The target is a TRASH domain-containing protein from Deferribacterales: MLKFLITGLLIYLAFTLFRKKKVESEQKEISDSVDLVKDEICGTYVEITSPYKVKYYDKIYYFCSKECMDKFIESKKNN

The starting binder is an antibody Fv: VH: EVKLVESGGDLVKPGGSLKLSCAASGFTFDDYFMSWVRQTPDKRLEWVATINDDGIYTYYPDSVKGRFTISRDNAKNTLYLQIDSLKSEDTAIYFCARVLDGLYFDYWGQGTSVTVSS VL: DIVMTQSPATLSVTPGDRVSLSCRASQTIRILVHWYQQKSHESPRLLIKFAKTLESGIPSRFSGSGSGSDFTLSINSVEPEDVGVYYCQNARGPSPTFGGGTKLEIK

Folding the sequences together gives this model.
């Protein structure tokens, strides 16, 4: 009886440690790119510190260049 | 199965023009940006054009700007590259490539060969 | 334009060797670098995206590392089928640029 409970606990602990290590690895990868967002015009990624940004409705859009920002603004005028 | 098949490569003289085509199948073509990337005889890779999914925005390096025109026909699942004022440095194998967010090329065609010779 | 410099130009190895291919960007590109393999008479094949994310279907002996301006593609045990040219690609900004390539060959 006690052997099965101890074995079950060890398997559970090993599983939780494995999941924790995997979760930490995935969180680090996401954190390495957390301040990068897509420029939806050209498809590259840019920092959220980019000076080329536009608020449209409730979202801020970021761009790699004035050219991409101007293309975005132009596309919204033709609604 | 994603498949990209280029055609239209030829032997042409300097100053000439050429239109390349890329037939796409196995995916929803109009959901993706598309690019042309060329490989010169020295095996260097050079990106030469990108077009967005609905065809409104195009992008070129300075080396080809004004001479190259990328276009697409989403109804025919076909990408095009018009090359005008051909130069000897345009000699290359031209690849059609599918573009993903972050500007990586996950699928490439077999390429079509363009030779510019006097 | 961001210049990508690859070294060495040619790397001759024995099957089973662990190898590392270097790629350096002329300015910081964070993790916005991708790696391609091109075998003889074939088109380039995507191996690694965003510096270290292995593309689906690529053998686990391939790995990528680095951030900023210095990047490495590693093969922990080279197989004969790995012969080819390896390219890194800058993806920071709207204008992708490629390194000059590293040719991997078997002695």
């Amino acid at each position: 009886m006690l052997k099965f409970l101890i074995t079950g606990l060890l398997i559970y602990l090993a599983f939780t440690l494995f999941r924790k290590k995997k979760v930490e690895s995935e969180q680090k990868e996401i954190s390495d790119s957390v301040d990068l967002v897509k420029d939806e015009i050209c498809g590259t990624y840019v920092e959220i510190t980019s000076p080329y940004k536009v608020k449209y409705y409730d979202k801020i859009y970021y761009f790699c260049s004035k050219e991409c920002m101007d293309k975005f603004i132009e596309s919204k005028k033709n609604n | 199965e994603v498949k990209l098949v280029e055609s239209g490569g030829d032997l042409v003289k300097p100053g000439g023009s050429l239109k390349l085509s890329c037939a796409a199948s196995g995916f929803t073509f109009d959901d993706y940006f598309m690019s042309w990337v060329r490989q010169t005889p020295d095996k260097r890779l050079e990106w030469v054009a990108t077009i967005n999914d609905d065809g409104i925005y195009t992008y070129y390096p300075d080396s080809v700007k004004g001479r190259f025109t990328i276009s697409r026909d989403n109804a025919k699942n076909t990408l095009y590259l018009q090359i005008d004022s051909l130069k000897s440095e345009d000699t290359a194998i031209y690849f059609c490539a599918r573009v993903l967010d972050g500007l990586y090329f996950d699928y490439w065609g077999q390429g079509t060969s363009v030779t510019v010779s006097s | 334009d961001i210049v990508m410099t690859q070294s060495p130009a040619t790397l001759s190895v024995t099957p089973g060797d662990r190898v590392s291919l270097s790629c350096r960007a002329s300015q910081t590109i964070r993790i916005l670098v991708h790696w391609y393999q091109q075998k003889s008479h074939e088109s380039p094949r995507l191996l690694i995206k965003f510096a270290k994310t292995l593309e689906s279907g690529i053998p686990s002996r391939f790995s990528g590392s680095g951030s900023g301006s210095d990047f490495t593609l590693s093969i922990n045990s080279v197989e004969p089928e790995d012969v080819g040219v390896y390219y890194c690609q800058n993806a920071r900004g709207p204008s992708p640029t490629f390194g000059g390539g590293t040719k991997l060959e078997i002695k």

Antibody residues are marked HC (heavy chain) or LC (light chain) and numbered sequentially along each chain. Unmarked residues belong to the target. All structures and binding effects described here are predicted by computation, and none was measured in a laboratory.

The starting site centers on the target's Ile41–Cys42 loop and the following strand, Gly43 to Tyr45. Charged residues flank it, including Lys38, Glu47 and Lys71.

## Round 1

What does HC F33H + HC T58A + HC L103Y do to the starting design? It is predicted to be harmful.

HC Phe33 originally rests on Ile41 and Cys42, HC Leu103 lies against Gly43 and Thr44, and HC Thr58 only grazes Lys71. More polar replacements at 33 and 103 may disturb that packing, but the variant cannot be placed reliably on the target, so the cause is uncertain.

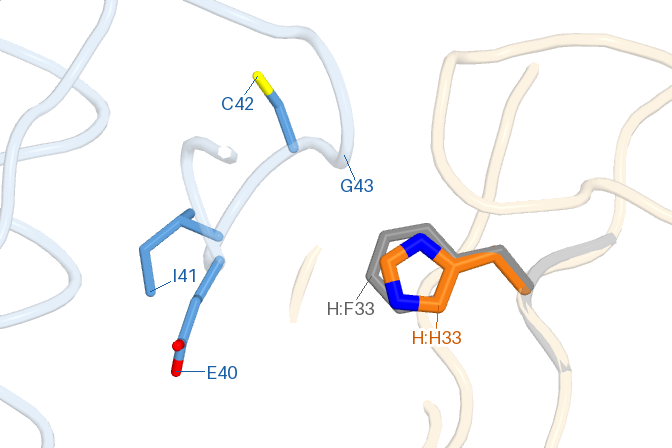
HC F33H overlaid on the earlier pose near Glu40 to Gly43, with the old side chain gray, the new one orange and target residues blue. Each close-up shows one of several predicted models, with close polar atoms joined by dashes; the text follows the consensus of the predictions, so the two can differ.

## Round 2

How does HC F33P + HC Y57F + HC G102V fare? It is expected to reduce affinity sharply.

HC Tyr57 hydrogen-bonds to the Lys71 backbone, and phenylalanine lacks the hydroxyl for this. HC Gly102 pairs backbone to backbone with Gly43, where valine may be too bulky, while proline removes the aromatic ring at HC 33. Without a dependable pose, these remain inferences.

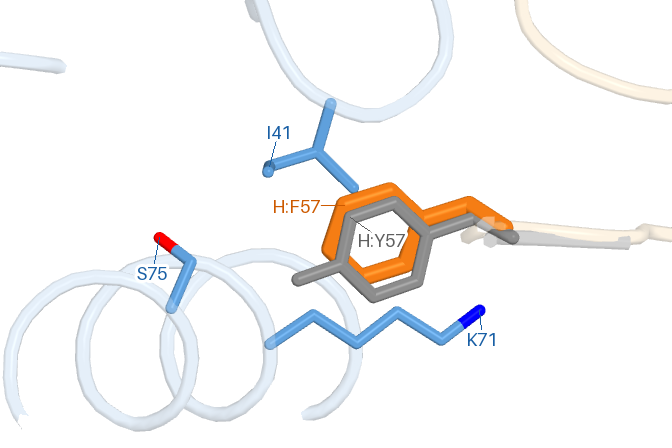
HC Y57F overlaid on the earlier pose beside Ile41, Lys71 and Ser75.

## Round 3

What follows from LC A91T + LC R92N + LC P94S? The prediction is that the set is harmful.

The LC Ala91 backbone bonds to Thr44, LC Arg92 forms a salt bridge with Glu47, and LC Pro94 sits against Cys42 and Cys64. Asparagine removes the charge and serine offers less nonpolar surface. Either could matter, though the new binding geometry is unresolved.

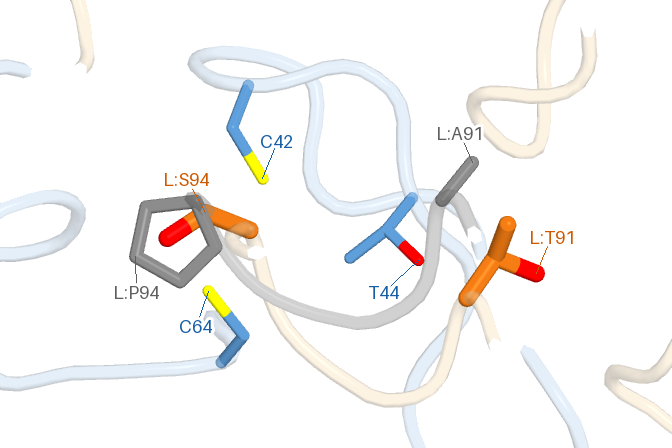
LC P94S and LC A91T with Cys42, Thr44 and Cys64.

## Round 4

And HC D101K + HC G102F + HC L103H? A large drop in affinity is expected.

Lysine replaces the salt-bridge partner of Lys38 with a like charge. Phenylalanine and histidine put rings where the loop runs close to Gly43 and Thr44. Repulsion and crowding are plausible, but no trustworthy pose confirms them.

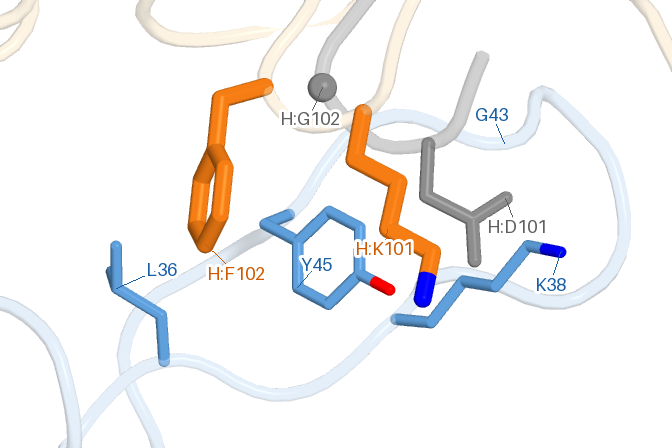
HC D101K and HC G102F with Leu36, Lys38, Gly43 and Tyr45.

## Round 5

What is the effect of LC L32F + LC F50I? This pair is predicted to be harmful.

LC Leu32 leans on Tyr45, which LC Phe50 just brushes. Moving the ring from one position to the other may spoil that fit, although the variant's placement is too uncertain to tell. The starting design remains the running best.

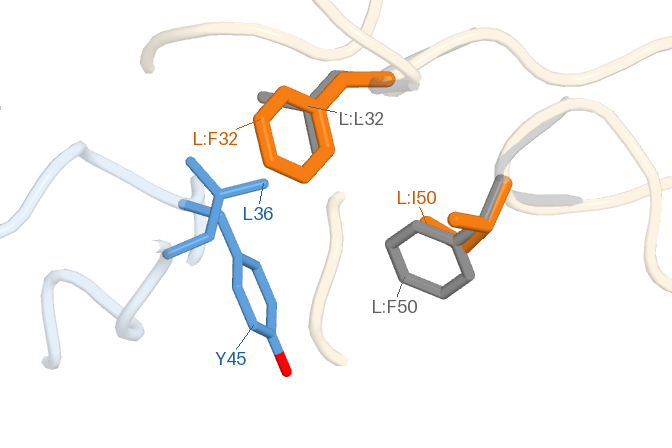
LC L32F and LC F50I overlaid on the earlier pose near Leu36 and Tyr45.

## Round 6

How does HC F33R + HC Y59F compare? It is predicted to be helpful and becomes the running best.

Where HC Phe33 only packed, HC Arg33 hydrogen-bonds to the backbone of Glu40, Ile41 and Cys42. Arginine's multiple donors suit a loop with exposed carbonyls.

HC Phe59 gives up the tyrosine's bond to Ile41 but keeps its packing and extends it to Glu67, Cys68 and Lys71. Together the edits evidently outweigh the loss of bonds from HC Tyr57 to Lys71 and LC Gly93 to Thr44.

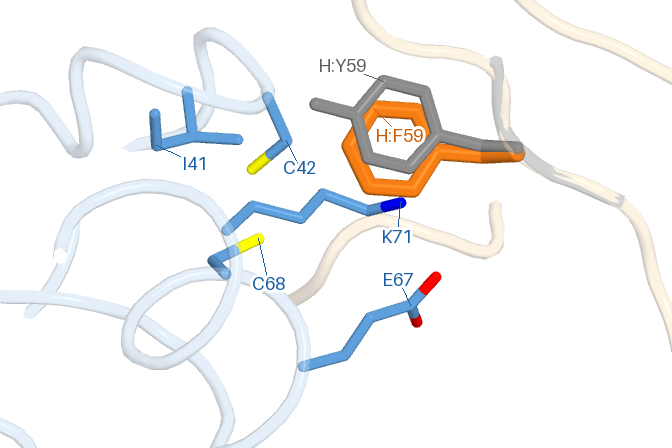
HC Y59F, with the old binder overlaid on the new pose, beside Ile41, Cys42, Glu67, Cys68 and Lys71.

## Round 7

What comes of adding HC L100E + HC D101W + LC R30H? The trio is expected to enhance affinity greatly, and all three edits are kept.

HC Leu100 had no stable partner, whereas HC Glu100 forms salt bridges with Arg19 and Lys22 on a target helix. HC Trp101 trades the salt bridge with Lys38 for broad packing against Val23, Lys38, Glu40, Gly43 and Tyr45. LC His30 touches Val34, and the salt bridges from LC 30 and LC Arg92 to Glu47 disappear.

The gain probably comes from the newly engaged helix and the surface buried by tryptophan, though their shares cannot be separated.

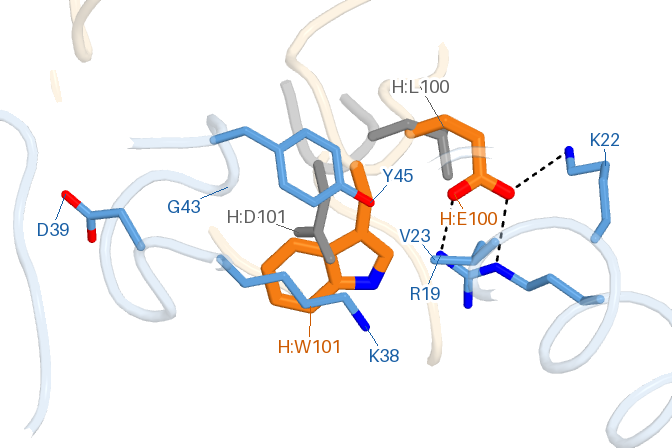
HC D101W and HC L100E among Arg19, Lys22, Val23, Lys38, Asp39, Gly43 and Tyr45.

## Round 8

Where does HC D31Q + HC Y57W + LC T53P lead? It is predicted to be helpful and is carried forward.

HC Gln31 keeps the backbone bond to Arg19, and its longer, neutral side chain adds hydrogen bonds to Tyr12 and Thr16. Nearby, HC Thr28 and HC Asp30 pick up Phe15 and Tyr12.

HC Trp57 packs against Ser75 instead of bonding to it, while still covering Ile41 and Lys71. LC Pro53 likewise exchanges a hydrogen bond to Glu29 for packing. A wider hold on the Tyr12 helix may explain the gain.

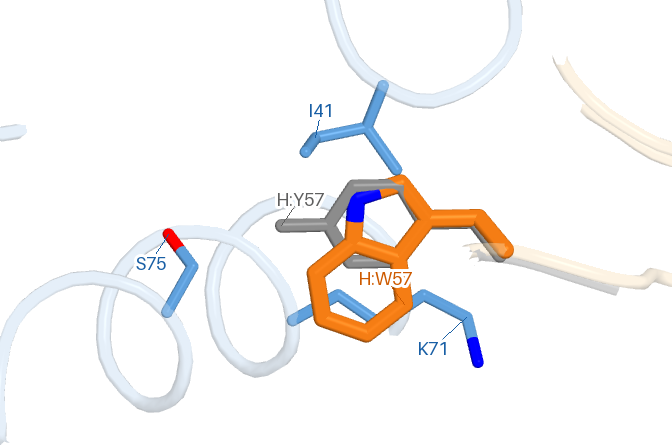
HC Y57W against Ile41, Lys71 and Ser75.

## Round 9

What happens with HC W57Y + HC E100Q + HC W101D? Predicted affinity falls steeply.

HC Tyr57 misses Ser75, and neutral HC Gln100 loses the salt bridge with Arg19. HC Asp101 regains its bridge to Lys38 but surrenders the tryptophan's other contacts. HC Thr28 and HC Asp30 also lose contacts at Tyr12 and Phe15. Even with LC Arg92 paired to Glu47 again, the restored salt bridges apparently cannot compensate.

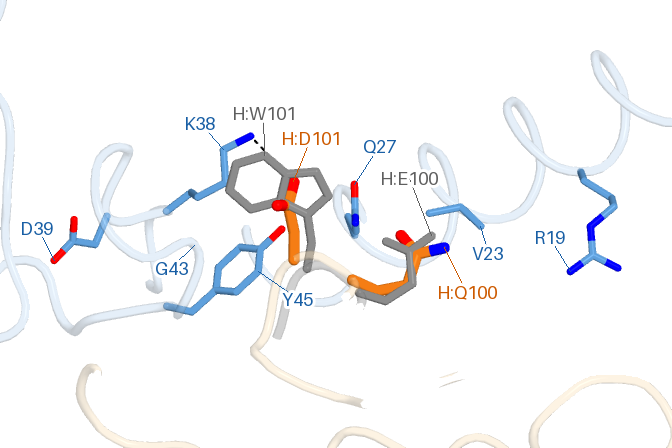
HC W101D and HC E100Q with target residues including Arg19, Val23, Lys38 and Tyr45.

## Round 10

How does the running best respond to HC R33Q + HC W57D + HC F59I? The combination is predicted to be very harmful.

Glutamine has less reach and fewer donors than arginine for the Glu40–Cys42 backbone. The other edits remove both rings from Ile41 and Lys71. This probably weakens the core of the interface, though no reliable pose emerges.

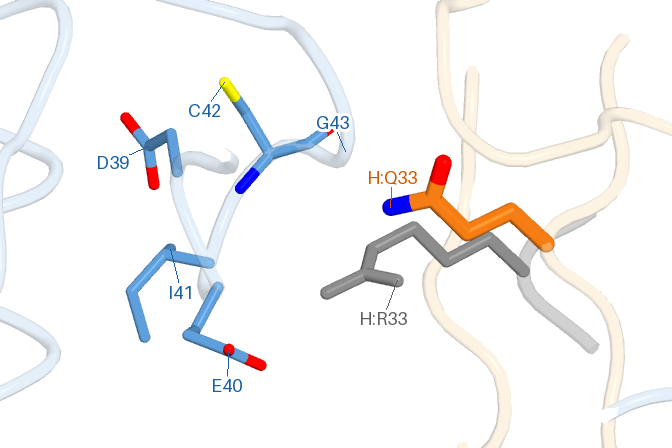
HC R33Q beside the stretch from Asp39 to Gly43.

## Round 11

What about HC G26M + LC R92K? The pair is predicted to be harmless but offers no clear gain, so the running best stands.

HC Gly26 only skims Phe15, and methionine finds no lasting partner. LC 92 now makes just glancing contact with Thr44 and Cys64, whether arginine or lysine. Both positions appear peripheral.

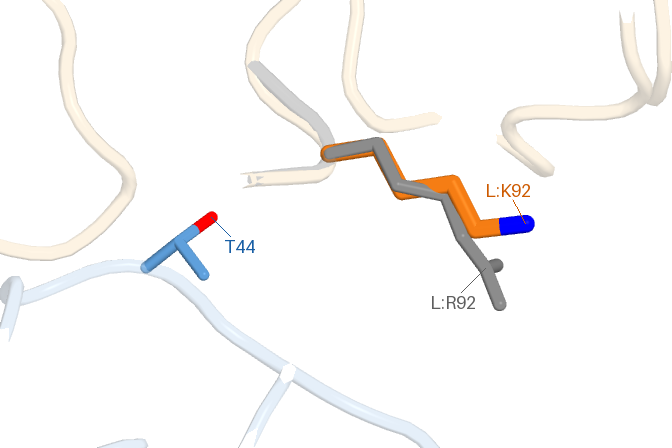
LC R92K near Thr44.

## Round 12

What do we get from HC W57L + HC G102S + LC R92Y? The edits are expected to reduce affinity substantially.

HC Leu57 retains Ile41 but no longer reaches Lys71 or Ser75. HC Ser102 keeps the bond to Gly43 and touches Tyr45, while HC Trp101 loses Tyr45, suggesting that even a small side chain at 102 can displace its neighbor. LC Tyr92 merely brushes Tyr45 to Glu47.

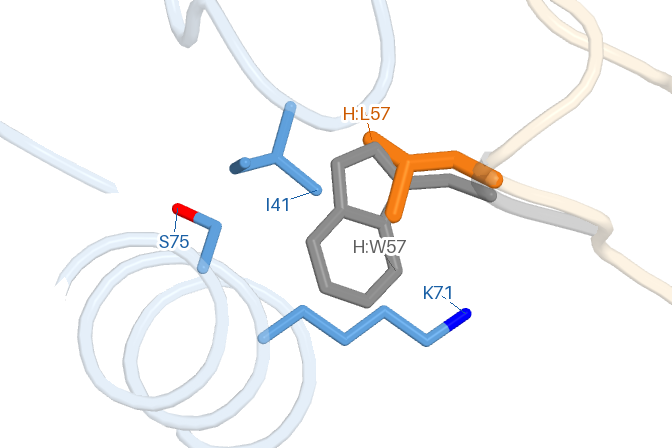
HC W57L with Ile41, Lys71 and Ser75.

## Round 13

How does LC P53F + LC P94I turn out? It is predicted to be strongly harmful.

LC Phe53 adds Glu26 and Ile30 to the Glu29 contact. However, LC Ile94 touches only Cys42, whereas proline also met Cys64 and Cys68. Farther away, contacts with Tyr12 and Phe15 are lost, and HC Arg98 approaches the like-charged Arg19. The fit seems to shift, so extra packing at one spot can mislead.

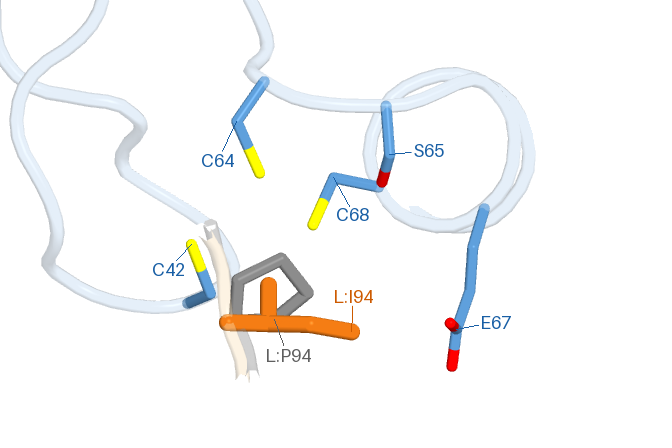
LC P94I with Cys42, Cys64, Ser65, Glu67 and Cys68.

## Round 14

What does HC R33H + LC P53Y bring? A major loss of affinity is expected.

The shorter HC His33 makes none of arginine's backbone bonds and hardly reaches the loop. LC Tyr53 packs more widely and bonds to Glu29, yet the Tyr12 and Phe15 contacts suffer as in round 13. Both the missing arginine and the bulky ring at LC 53 may contribute.

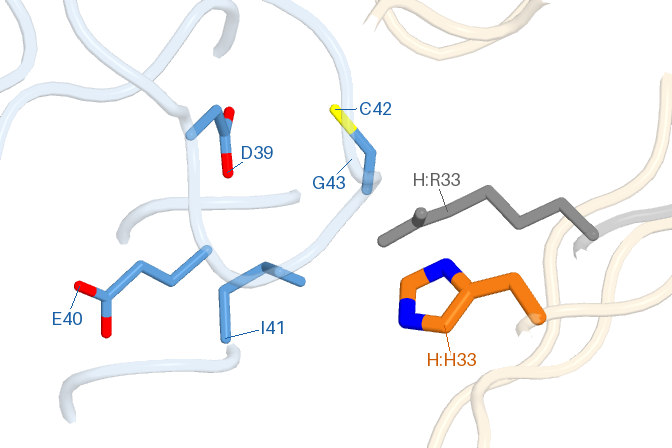
HC R33H beside the stretch from Asp39 to Gly43.

## Round 15

What is the result of HC Y32Q + HC W101Q + LC H30M? The set is predicted to be markedly harmful.

HC Gln32 loses the tyrosine's packing on Arg19. HC Gln101 bonds to the Gly43 and Thr44 backbone but leaves Val23 and Glu40, and LC Met30 swaps Val34 for Leu36. Contacts with Tyr12 and Phe15 are lost again. The new hydrogen bonds seem a poor substitute for aromatic surface.

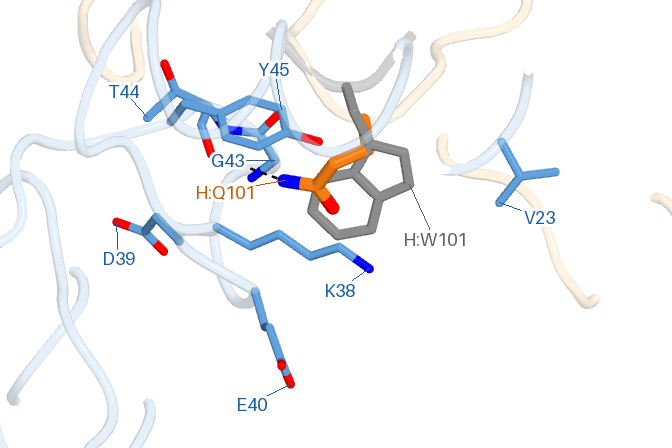
HC W101Q with target residues including Val23, Lys38, Glu40, Gly43, Thr44 and Tyr45.

## The resulting design

The overall best is the round 8 design, which is expected to bind far more strongly than the start. It carries HC D31Q + HC F33R + HC Y57W + HC Y59F + HC L100E + HC D101W + LC R30H + LC T53P.

Its sequence is: VH: EVKLVESGGDLVKPGGSLKLSCAASGFTFDQYRMSWVRQTPDKRLEWVATINDDGIWTFYPDSVKGRFTISRDNAKNTLYLQIDSLKSEDTAIYFCARVEWGLYFDYWGQGTSVTVSS VL: DIVMTQSPATLSVTPGDRVSLSCRASQTIHILVHWYQQKSHESPRLLIKFAKPLESGIPSRFSGSGSGSDFTLSINSVEPEDVGVYYCQNARGPSPTFGGGTKLEIK

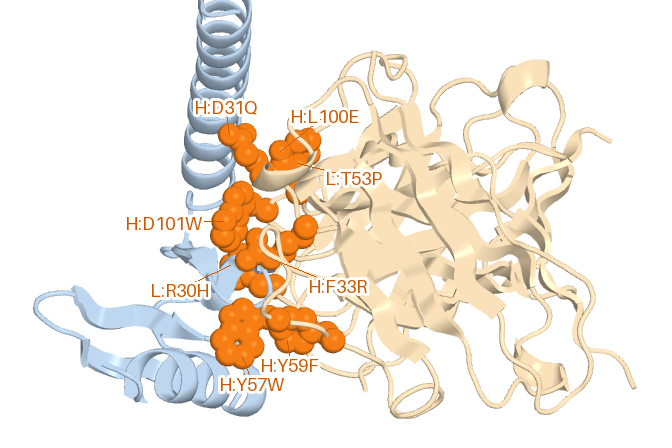
The final complex, with the target pale blue, the binder pale orange and the changed side chains as orange spheres.

## What this target wants

Every round combined edits, so the case for any single residue is an inference. At the central loop, the predictions favor arginine at HC 33 to bond to the Glu40–Cys42 backbone. They also favor tryptophan at HC 57 and phenylalanine at HC 59 over Ile41 and Lys71, with proline at LC 94 against the cysteines.

Along the strand, they favor tryptophan at HC 101, spanning Val23, Lys38 and Tyr45, and glycine at HC 102 beside Gly43. On the Tyr12 helix, they favor an acid at HC 100 and tyrosine at HC 32 for Arg19, with glutamine at HC 31 for Tyr12 and Thr16.

The predictions argue against shrinking the tryptophans, adding a side chain at HC 102, placing an aromatic ring at LC 53, or trading broad packing for salt bridges with Lys38 and Glu47.